# Substitutions in a nanobody directed at RecJ

The target is the ssDNA-specific exonuclease RecJ from Gammaproteobacteria.

Target sequence: MTEWLDPALLQGEVVSDGPLAAAEMSMEVAQMLRDAGPWGQMFPEPLFDGRFRLLQQRLVGERHLKVMVEPVDGGPLLDGIAFNVDTSIWPDNGVREVQLAYKLDINEFRGNRSLQLIIDHLWPN

Starting nanobody, numbered sequentially rather than by an antibody scheme: QLQLVESGGGLVQAGGSMRLSCAASRNVADYIMGWHRQAPGKQRELVAKIFKSVATYADSVKGRFTISRDNTKNTVYLQMNSLKVEDTAVYYCAAFDLSTGEEYWGQGTQVTVSS

A model of the two together, with the target as the first chain:
């Protein structure tokens, strides 16, 4: 027996700071939000939401889901990671689209800086 | 280009409340919006800023002031409660374009808090 839940209802339990436009999903915006600009005074770390095509997914470590996503309305290809996912559910190769609640993060690996989504919540769409 | 017009200032007694409005000449949903103030003889200081729905405040106004926005009206608000004489200043609305780094400022509105 499978309990069906409305994805909009599940998303409604997560309070976000709203969506980012495609052009705002950038290193520049991520850096600005991390720094005390403009005018000083750092923002609390914002949590954004949006719909994304799920292009790749794989489990890393014991229970972290590494993804490659693309905003459904167009925009850049973005890496993301969701920590401590339910491995009985994820990865799910039948899922092609997700709703995300996420933070912008600047990932540094081997001296290279790149934009990454830290995914607080993800839902199949 | 982008024009910002503040309103709602005036005289209020200490302990009172006042709401400032900043009308923008076009859509500012993707801007960082802020309120600043300048008291006589002091440097202008940030009071509050907001991006989307996330906001931050100067320590001196936390818990008393609230910044908010209504994007359908292209308007940003500053609700000021529990006003103190030290809040007396000219209040300025500001906008920051993340994509260009450009800043836009209003002409200011006077808030005077009497004891």
């Amino acid at each position: 027996m499978t309990e069906w839940l409305d994805p909009a209802l599940l998303q409604g339990e997560v309070v976000s700071d709203g969506p980012l436009a495609a052009a705002e999903m950038s290193m520049e915006v991520a850096q600005m939000l991390r720094d005390a600009g403009p005018w000083g005074q750092m923002f609390p770390e914002p949590l954004f939401d949006g719909r994304f095509r799920l292009l790749q997914q794989r489990l890393v470590g014991e229970r972290h889901l590494k993804v490659m996503v693309e905003p459904v309305d167009g925009g850049p290809l973005l890496d993301g990671i969701a920590f401590n996912v339910d491995t009985s559910i994820w990865p799910d190769n039948g899922v092609r689209e997700v709703q995300l609640a996420y933070k912008l993060d600047i990932n540094e690996f081997r001296g290279n800086r790149s934009l990454q989504l830290i995914i607080d919540h993800l839902w199949p769409n | 280009q982008l024009q910002l017009v503040e309103s709602g200032g005036g005289l209020v007694q200490a302990g009172g409340s006042m709401r400032l409005s900043c009308a923008a000449s076009r859509n500012v949903a993707d801007y960082i919006m802020g309120w600043h103030r300048q008291a006589p003889g002091k440097q202008r200081e940030l009071v509050a800023k907001i991006f989307k729905s996330v906001a931050t405040y100067a320590d001196s106004v936390k818990g008393r002031f609230t910044i908010s926005r209504d994007n359908t009206k292209n308007t940003v608000y500053l609700q000021m409660n529990s006003l103190k004489v030290e809040d007396t200043a000219v209040y300025y609305c500001a906008a920051f374009d993340l994509s260009t780094g450009e800043e836009y400022w209003g002409q200011g509105t006077q808030v005077t808090v009497s004891s």

All structures and binding changes described here are computed predictions, not measurements.

## Thr56 to Leu

Once Leu replaces Thr56 in the binder's CDR2, predicted affinity is lower. Thr56 lies against target Gln41, Met42 and Phe43 and hydrogen-bonds to the backbone of Met42. With Leu, the binder cannot be placed reliably, perhaps because the side chain is larger and has no hydroxyl. The starting design remains the template, the best so far and the basis for the next substitution.

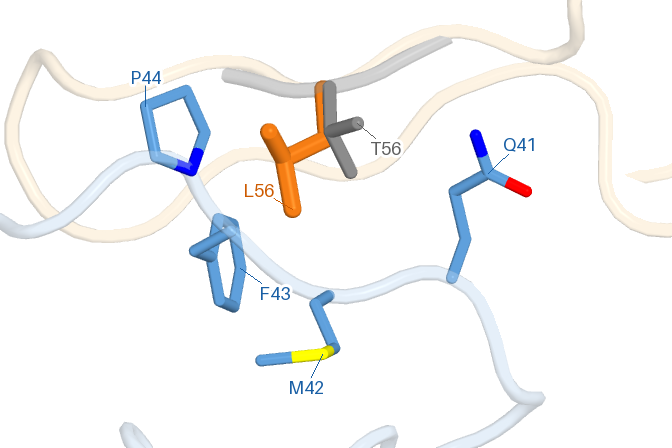
Thr56 to Leu, overlaid on the template's pose, with the old side chain gray, the new one orange and target Gln41, Met42, Phe43 and Pro44 blue. Throughout, dashed lines are the polar contacts of just the one model drawn; only those that persist from model to model count as bonds in the text.

## Phe96 to Tyr

Phe96 to Tyr, in CDR3, renders the binder more potent in predicted binding. Both rings contact target Met32, Pro38 and Trp39. The benefit may be indirect: binder Glu103 now touches and hydrogen-bonds to target Trp39, and binder Leu98 reaches target Val29. This design becomes the template.

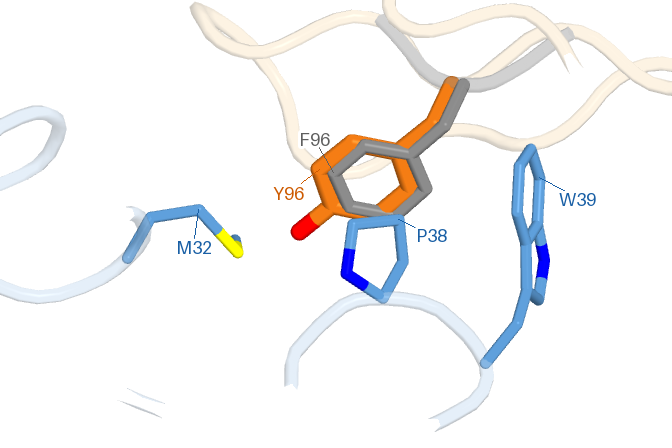
Phe96 to Tyr, beside target Met32, Pro38 and Trp39.

## Thr56 to Ile

The binding prediction for Thr56 to Ile is a large loss. No dependable pose emerges to show what becomes of the contacts with target Gln41, Met42 and Phe43. Ile is branched like Thr but cannot supply its hydrogen bond to the target backbone, which suggests that branching alone is insufficient. Thr56 stays.

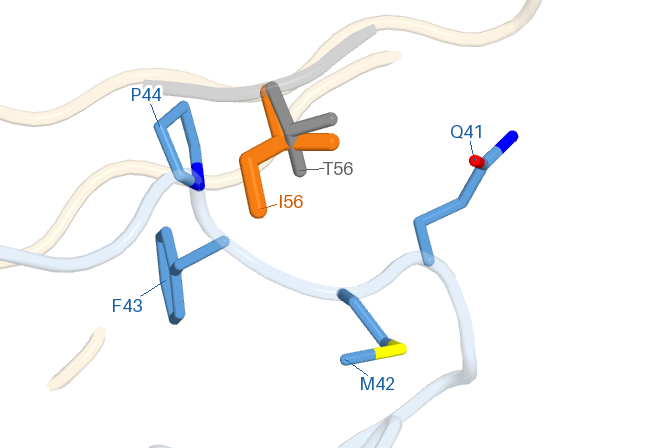
Thr56 to Ile, overlaid on the template's pose, with target Gln41 through Pro44.

## Ala58 to Lys

With Lys in place of Ala58 in CDR2, affinity is expected to be about the same. Either residue only grazes target Gln41, so the long, charged side chain probably finds room in solvent. Binder Leu98 loses touch with target Val29 at no evident cost. The template keeps Ala58.

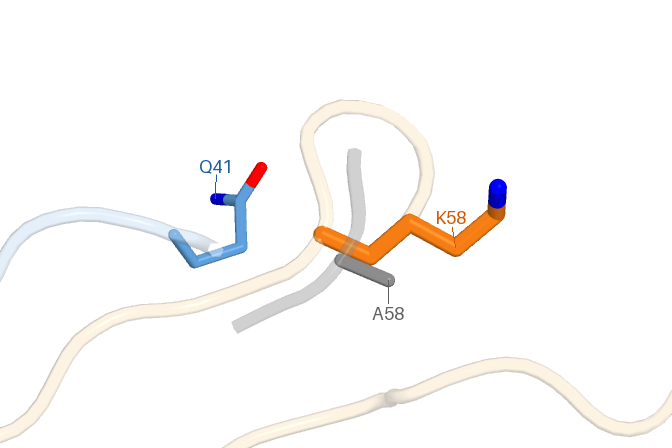
Ala58 to Lys, beside target Gln41.

## Ala55 to His

Ala55 to His, also in CDR2, makes modelled binding far weaker. Ala55 only brushes target Phe43 and Pro44, yet the His design has no well-defined position on the target. Such light contacts do not explain the loss, though an imidazole ring may not fit where a methyl group does. The substitution is dropped.

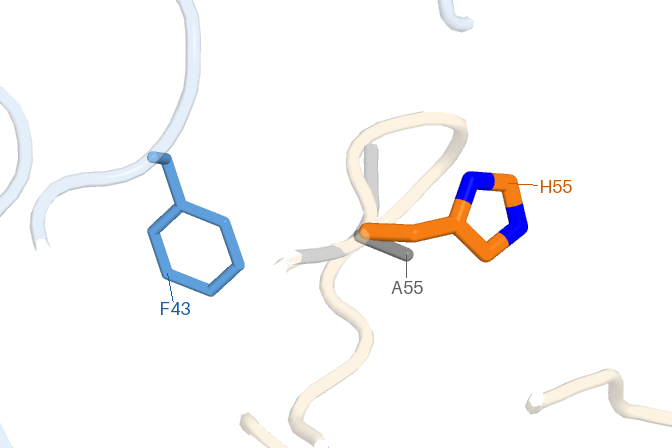
Ala55 to His, overlaid on the template's pose, with target Phe43.

## Tyr96 to Ala

For Tyr96 to Ala, the computed result is a loss of binding. The Tyr ring covers target Met32, Pro38 and Trp39, a largely nonpolar surface that a methyl group is unlikely to span, and the Ala design's placement is uncertain. Tyr96 is retained.

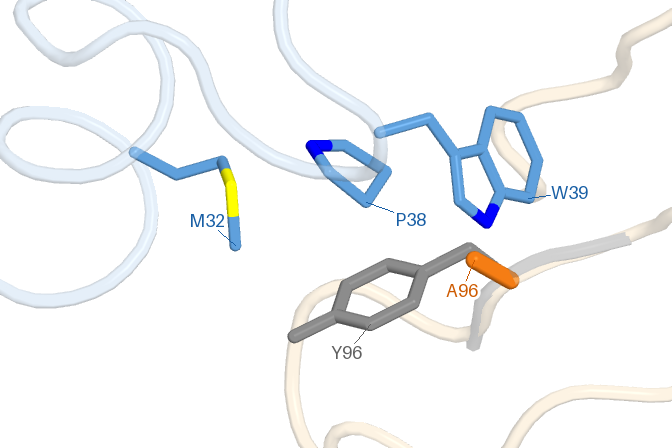
Tyr96 to Ala, overlaid on the template's pose, with target Met32, Pro38 and Trp39.

## Ile32 to Glu

Once Glu replaces Ile32 in CDR1, predicted affinity is much lower. Binder Ile32 nestles among target Met32, Pro38, Trp39 and Phe43, whereas the Glu design yields no trustworthy complex. A carboxylate there would presumably shed water without gaining a countercharge. The template is unchanged.

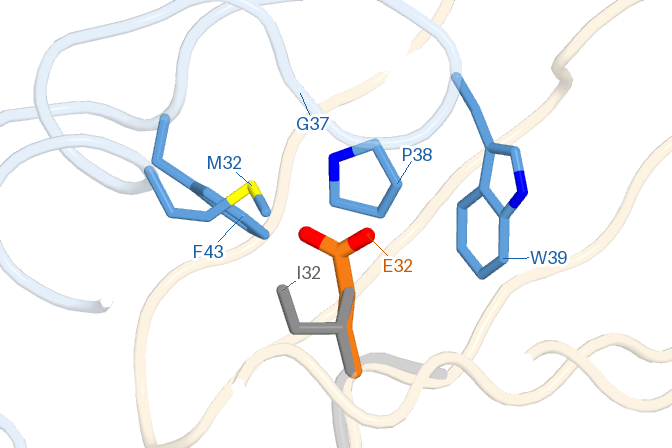
Ile32 to Glu, overlaid on the template's pose, with target Met32, Pro38, Trp39 and Phe43.

## Ser99 to Gln

Ser99 to Gln, in CDR3, leaves the binder's predicted potency about where it was. Ser99 has no lasting contact with the target, and Gln merely skims target Ala23. Binder Phe51 replaces Leu98 against target Val29, while binder Glu103 lets go of target Trp39, suggesting that its hydrogen bond is dispensable. Ser99 is kept.

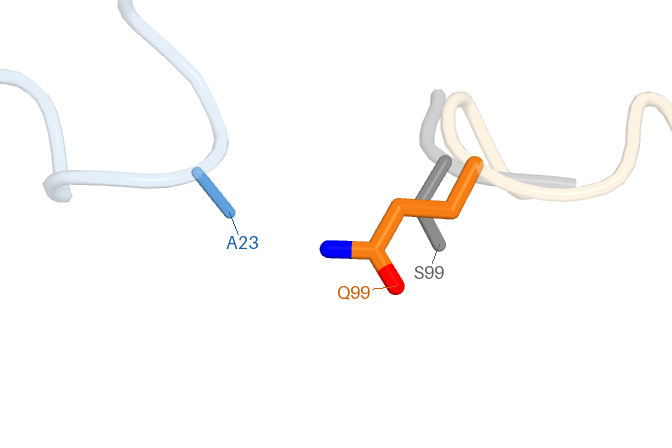
Ser99 to Gln, beside target Ala23.

## Ser53 to Leu

The binding prediction for Ser53 to Leu, in CDR2, is a gain. Ser53 hydrogen-bonds to target Asp17. Leu instead rests against that residue, with a hydrogen bond joining the two backbones. It may thus add contact surface while keeping a polar link that needs no hydroxyl. Target Val29 again trades binder Leu98 for Phe51. Leu53 enters the template.

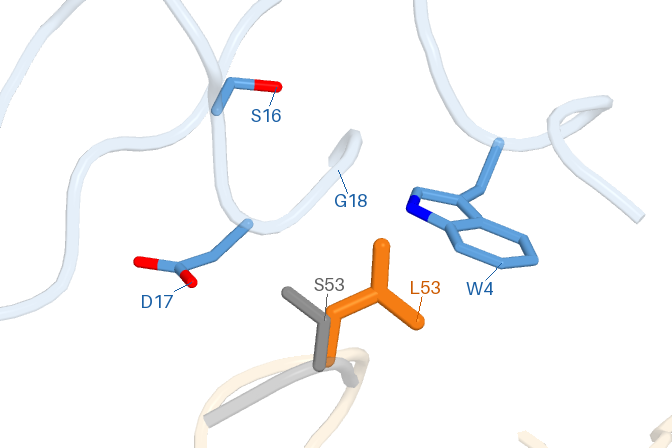
Ser53 to Leu, beside target Trp4, Ser16, Asp17 and Gly18.

## Lys52 to Leu

With Leu in place of Lys52 in CDR2, affinity is expected to fall sharply. Lys52 leans on target Leu20 and forms a salt bridge with target Glu24. The Leu design cannot be positioned with confidence. Its side chain could offer nonpolar contact but no charge, so the missing salt bridge is the likely cause. Lys52 stays.

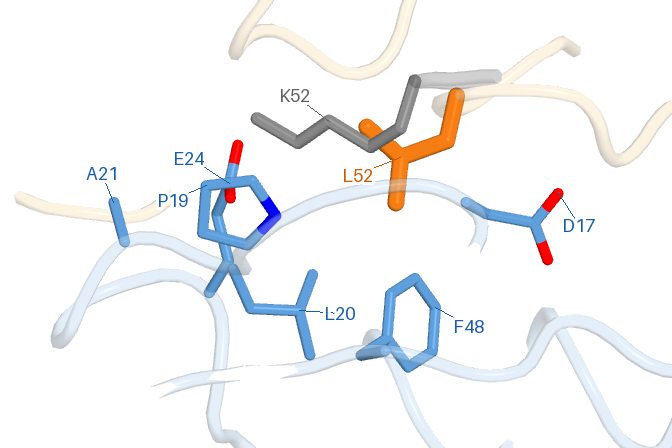
Lys52 to Leu, with target Asp17, Leu20, Ala21 and Glu24.

## Thr56 to Ile, again

On the current template, Thr56 to Ile renders predicted binding far weaker. Thr56 still lies along target Gln41, Met42 and Phe43, bonded to the Met42 backbone, and Ile again leaves the pose unresolved. Binder Leu53 apparently does not compensate for the lost hydroxyl, and the template keeps Thr56.

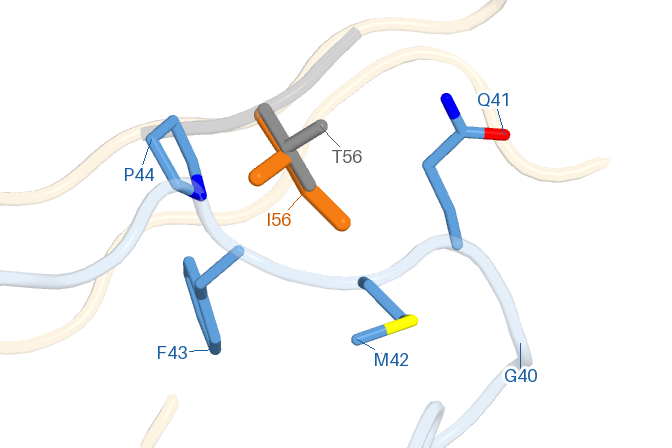
Thr56 to Ile, overlaid on the template's pose, with target Gly40 through Pro44.

## Val54 to Ile

For Val54 to Ile, in CDR2, the computed result is a large loss of binding. Val54 fits among target Asp17, Phe43, Pro44 and Pro46. Ile has the same chemistry and just one more carbon, yet gives no reliable complex, which suggests a site with little spare room. Val54 is retained.

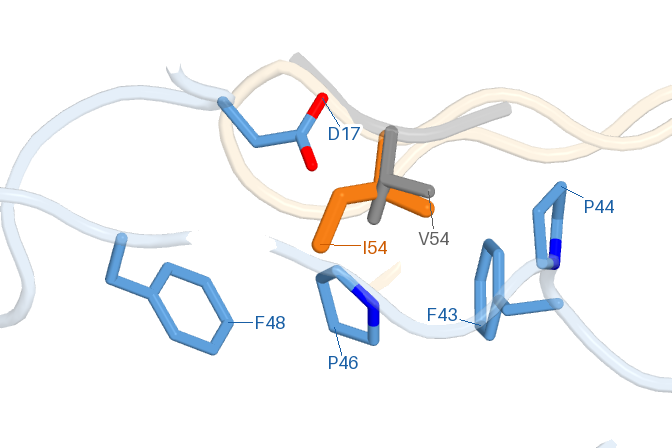
Val54 to Ile, overlaid on the template's pose, with target Asp17, Phe43, Pro44 and Pro46.

## Asp30 to Gly

Once Gly replaces Asp30 in CDR1, predicted affinity is much higher. Asp30 presses against target Glu24, bringing like charges together, whereas Gly hardly reaches it. Relief of that repulsion is the likeliest explanation, and would mean that a contact can cost more than it contributes. Binder Lys49 also gains a hydrogen bond to the backbone of target Ala36. This design becomes the template.

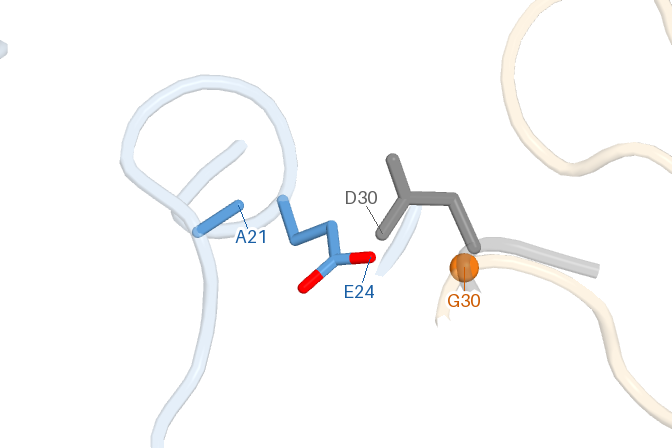
Asp30 to Gly, beside target Ala21 and Glu24.

## Tyr96 to Phe

Tyr96 to Phe makes modelled binding far weaker. Tyr here contacts target Pro38 and Trp39, and Phe keeps both while adding target Met32. Elsewhere, binder Ile32 shifts from target Met32 to Trp39, and binder Lys49 loses its bond to target Ala36. The ring's own contacts do not explain the loss, but the hydroxyl may help position neighboring residues. Tyr96 stays.

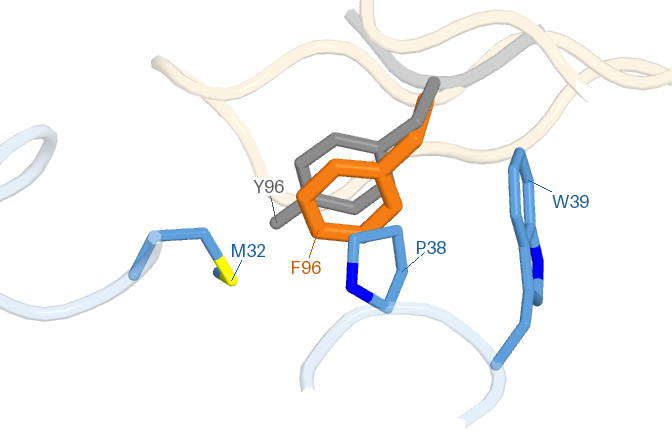
Tyr96 to Phe, beside target Met32, Pro38 and Trp39.

## Ile32 to Leu

The binding prediction for Ile32 to Leu is a large loss. Leu keeps target Pro38 and Phe43 but exchanges target Met32 for Trp39. Binder Phe51 leaves target Leu33 and Phe48 and meets target Met32, while binder Lys49 loses its bond to the backbone of target Gly37. Since both Glu and an isomer of Ile fare poorly, this position appears to need a particular shape as well as nonpolar character. The template keeps Ile32.

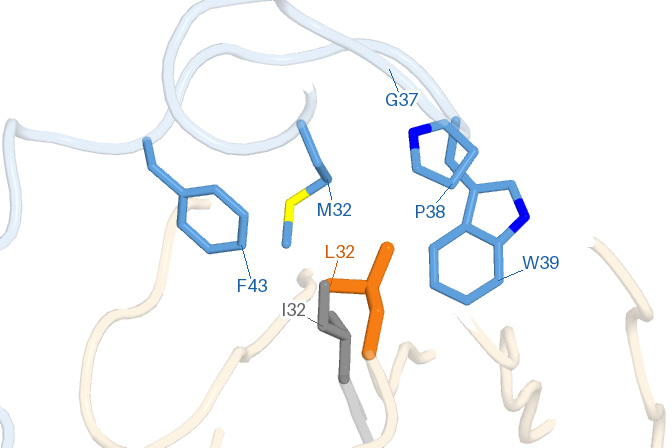
Ile32 to Leu, with target Met32, Gly37, Pro38, Trp39 and Phe43.

## Lys49 to Thr

With Thr in place of Lys49 in CDR2, affinity is expected to be far lower. Lys49 hydrogen-bonds to the backbone of target Ala36, Gly37, Pro38, Gly40 and Gln41, and lies against target Trp39, Gln41 and Phe43. Its ammonium group suits a loop lined with carbonyl oxygens. Thr, short and neutral, probably cannot fill that role, and its design has no dependable pose. Lys49 is retained.

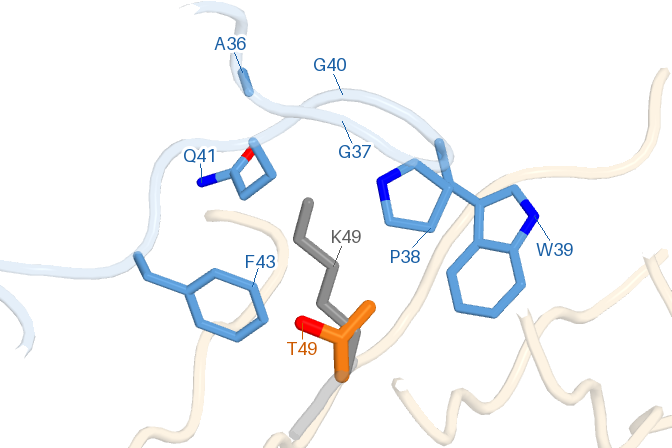
Lys49 to Thr, overlaid on the template's pose, with target Ala36 through Gln41 and Phe43.

## Thr56 to Leu, again

On the current template, Thr56 to Leu renders the binder far less potent in predicted binding. Leu gives up the contacts with target Gln41, Met42 and Phe43, including the backbone hydrogen bond, and meets target Asp35 instead. Binder Lys49 loses its bonds to target Ala36 and Gly37 and its packing with Gln41, while binder Phe51 picks up target Met32. The binder seems to shift when Thr no longer anchors it. The substitution is dropped.

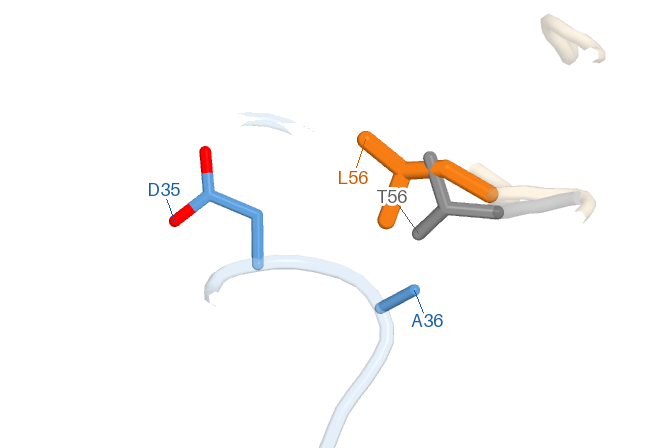
Thr56 to Leu, with the template overlaid on the new pose, beside target Asp35 and Ala36.

## The resulting design

The best design carries Asp30 to Gly, Ser53 to Leu and Phe96 to Tyr. It is predicted to bind far better than the starting nanobody, and its interface is modelled with confidence.

Final sequence: QLQLVESGGGLVQAGGSMRLSCAASRNVAGYIMGWHRQAPGKQRELVAKIFKLVATYADSVKGRFTISRDNTKNTVYLQMNSLKVEDTAVYYCAAYDLSTGEEYWGQGTQVTVSS

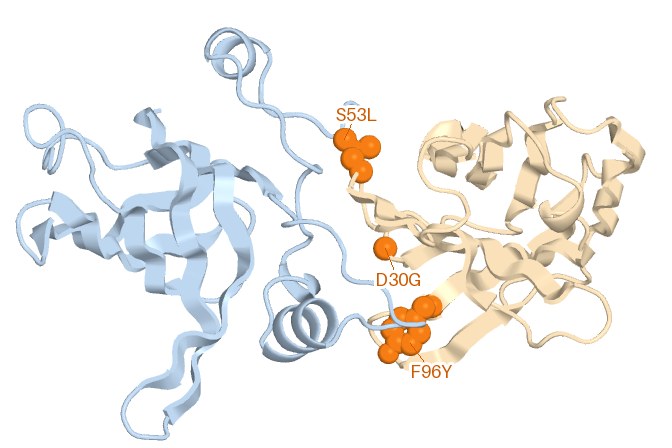
The whole final complex, with the target pale blue, the binder pale orange and the substitutions at binder positions 30, 53 and 96 as orange spheres.

## What RecJ asks of a binder

The predictions favor a close fit to the target loop running from Ala36 to Pro46. Its backbone takes hydrogen bonds from a long, cationic Lys at binder position 49 and a small, hydroxyl-bearing Thr at 56. Its nonpolar side chains are best matched, among the residues tried, by Ile at binder position 32, Val at 54 and Tyr at 96. Binder Phe51 covers target Leu20, Leu33, Phe43 and Phe48, and framework residues His36 and Leu46 adjoin target Trp39, though no substitution tests them.

Near acidic target Glu24, the predictions favor a positive Lys at binder position 52 and Gly over Asp at 30. Beside target Asp17, Leu is preferred to Ser at binder position 53. The peripheral positions 58 and 99 accept the longer polar residues tried, without predicted benefit.

The predictions disfavor negative charge beside target Glu24 or within the nonpolar patch, extra bulk at binder positions 54 and 55, and purely hydrocarbon replacements at 52, 56 and 96. In the center of this interface, even conservative exchanges such as Val to Ile, Ile to Leu and Tyr to Phe carry a large predicted cost.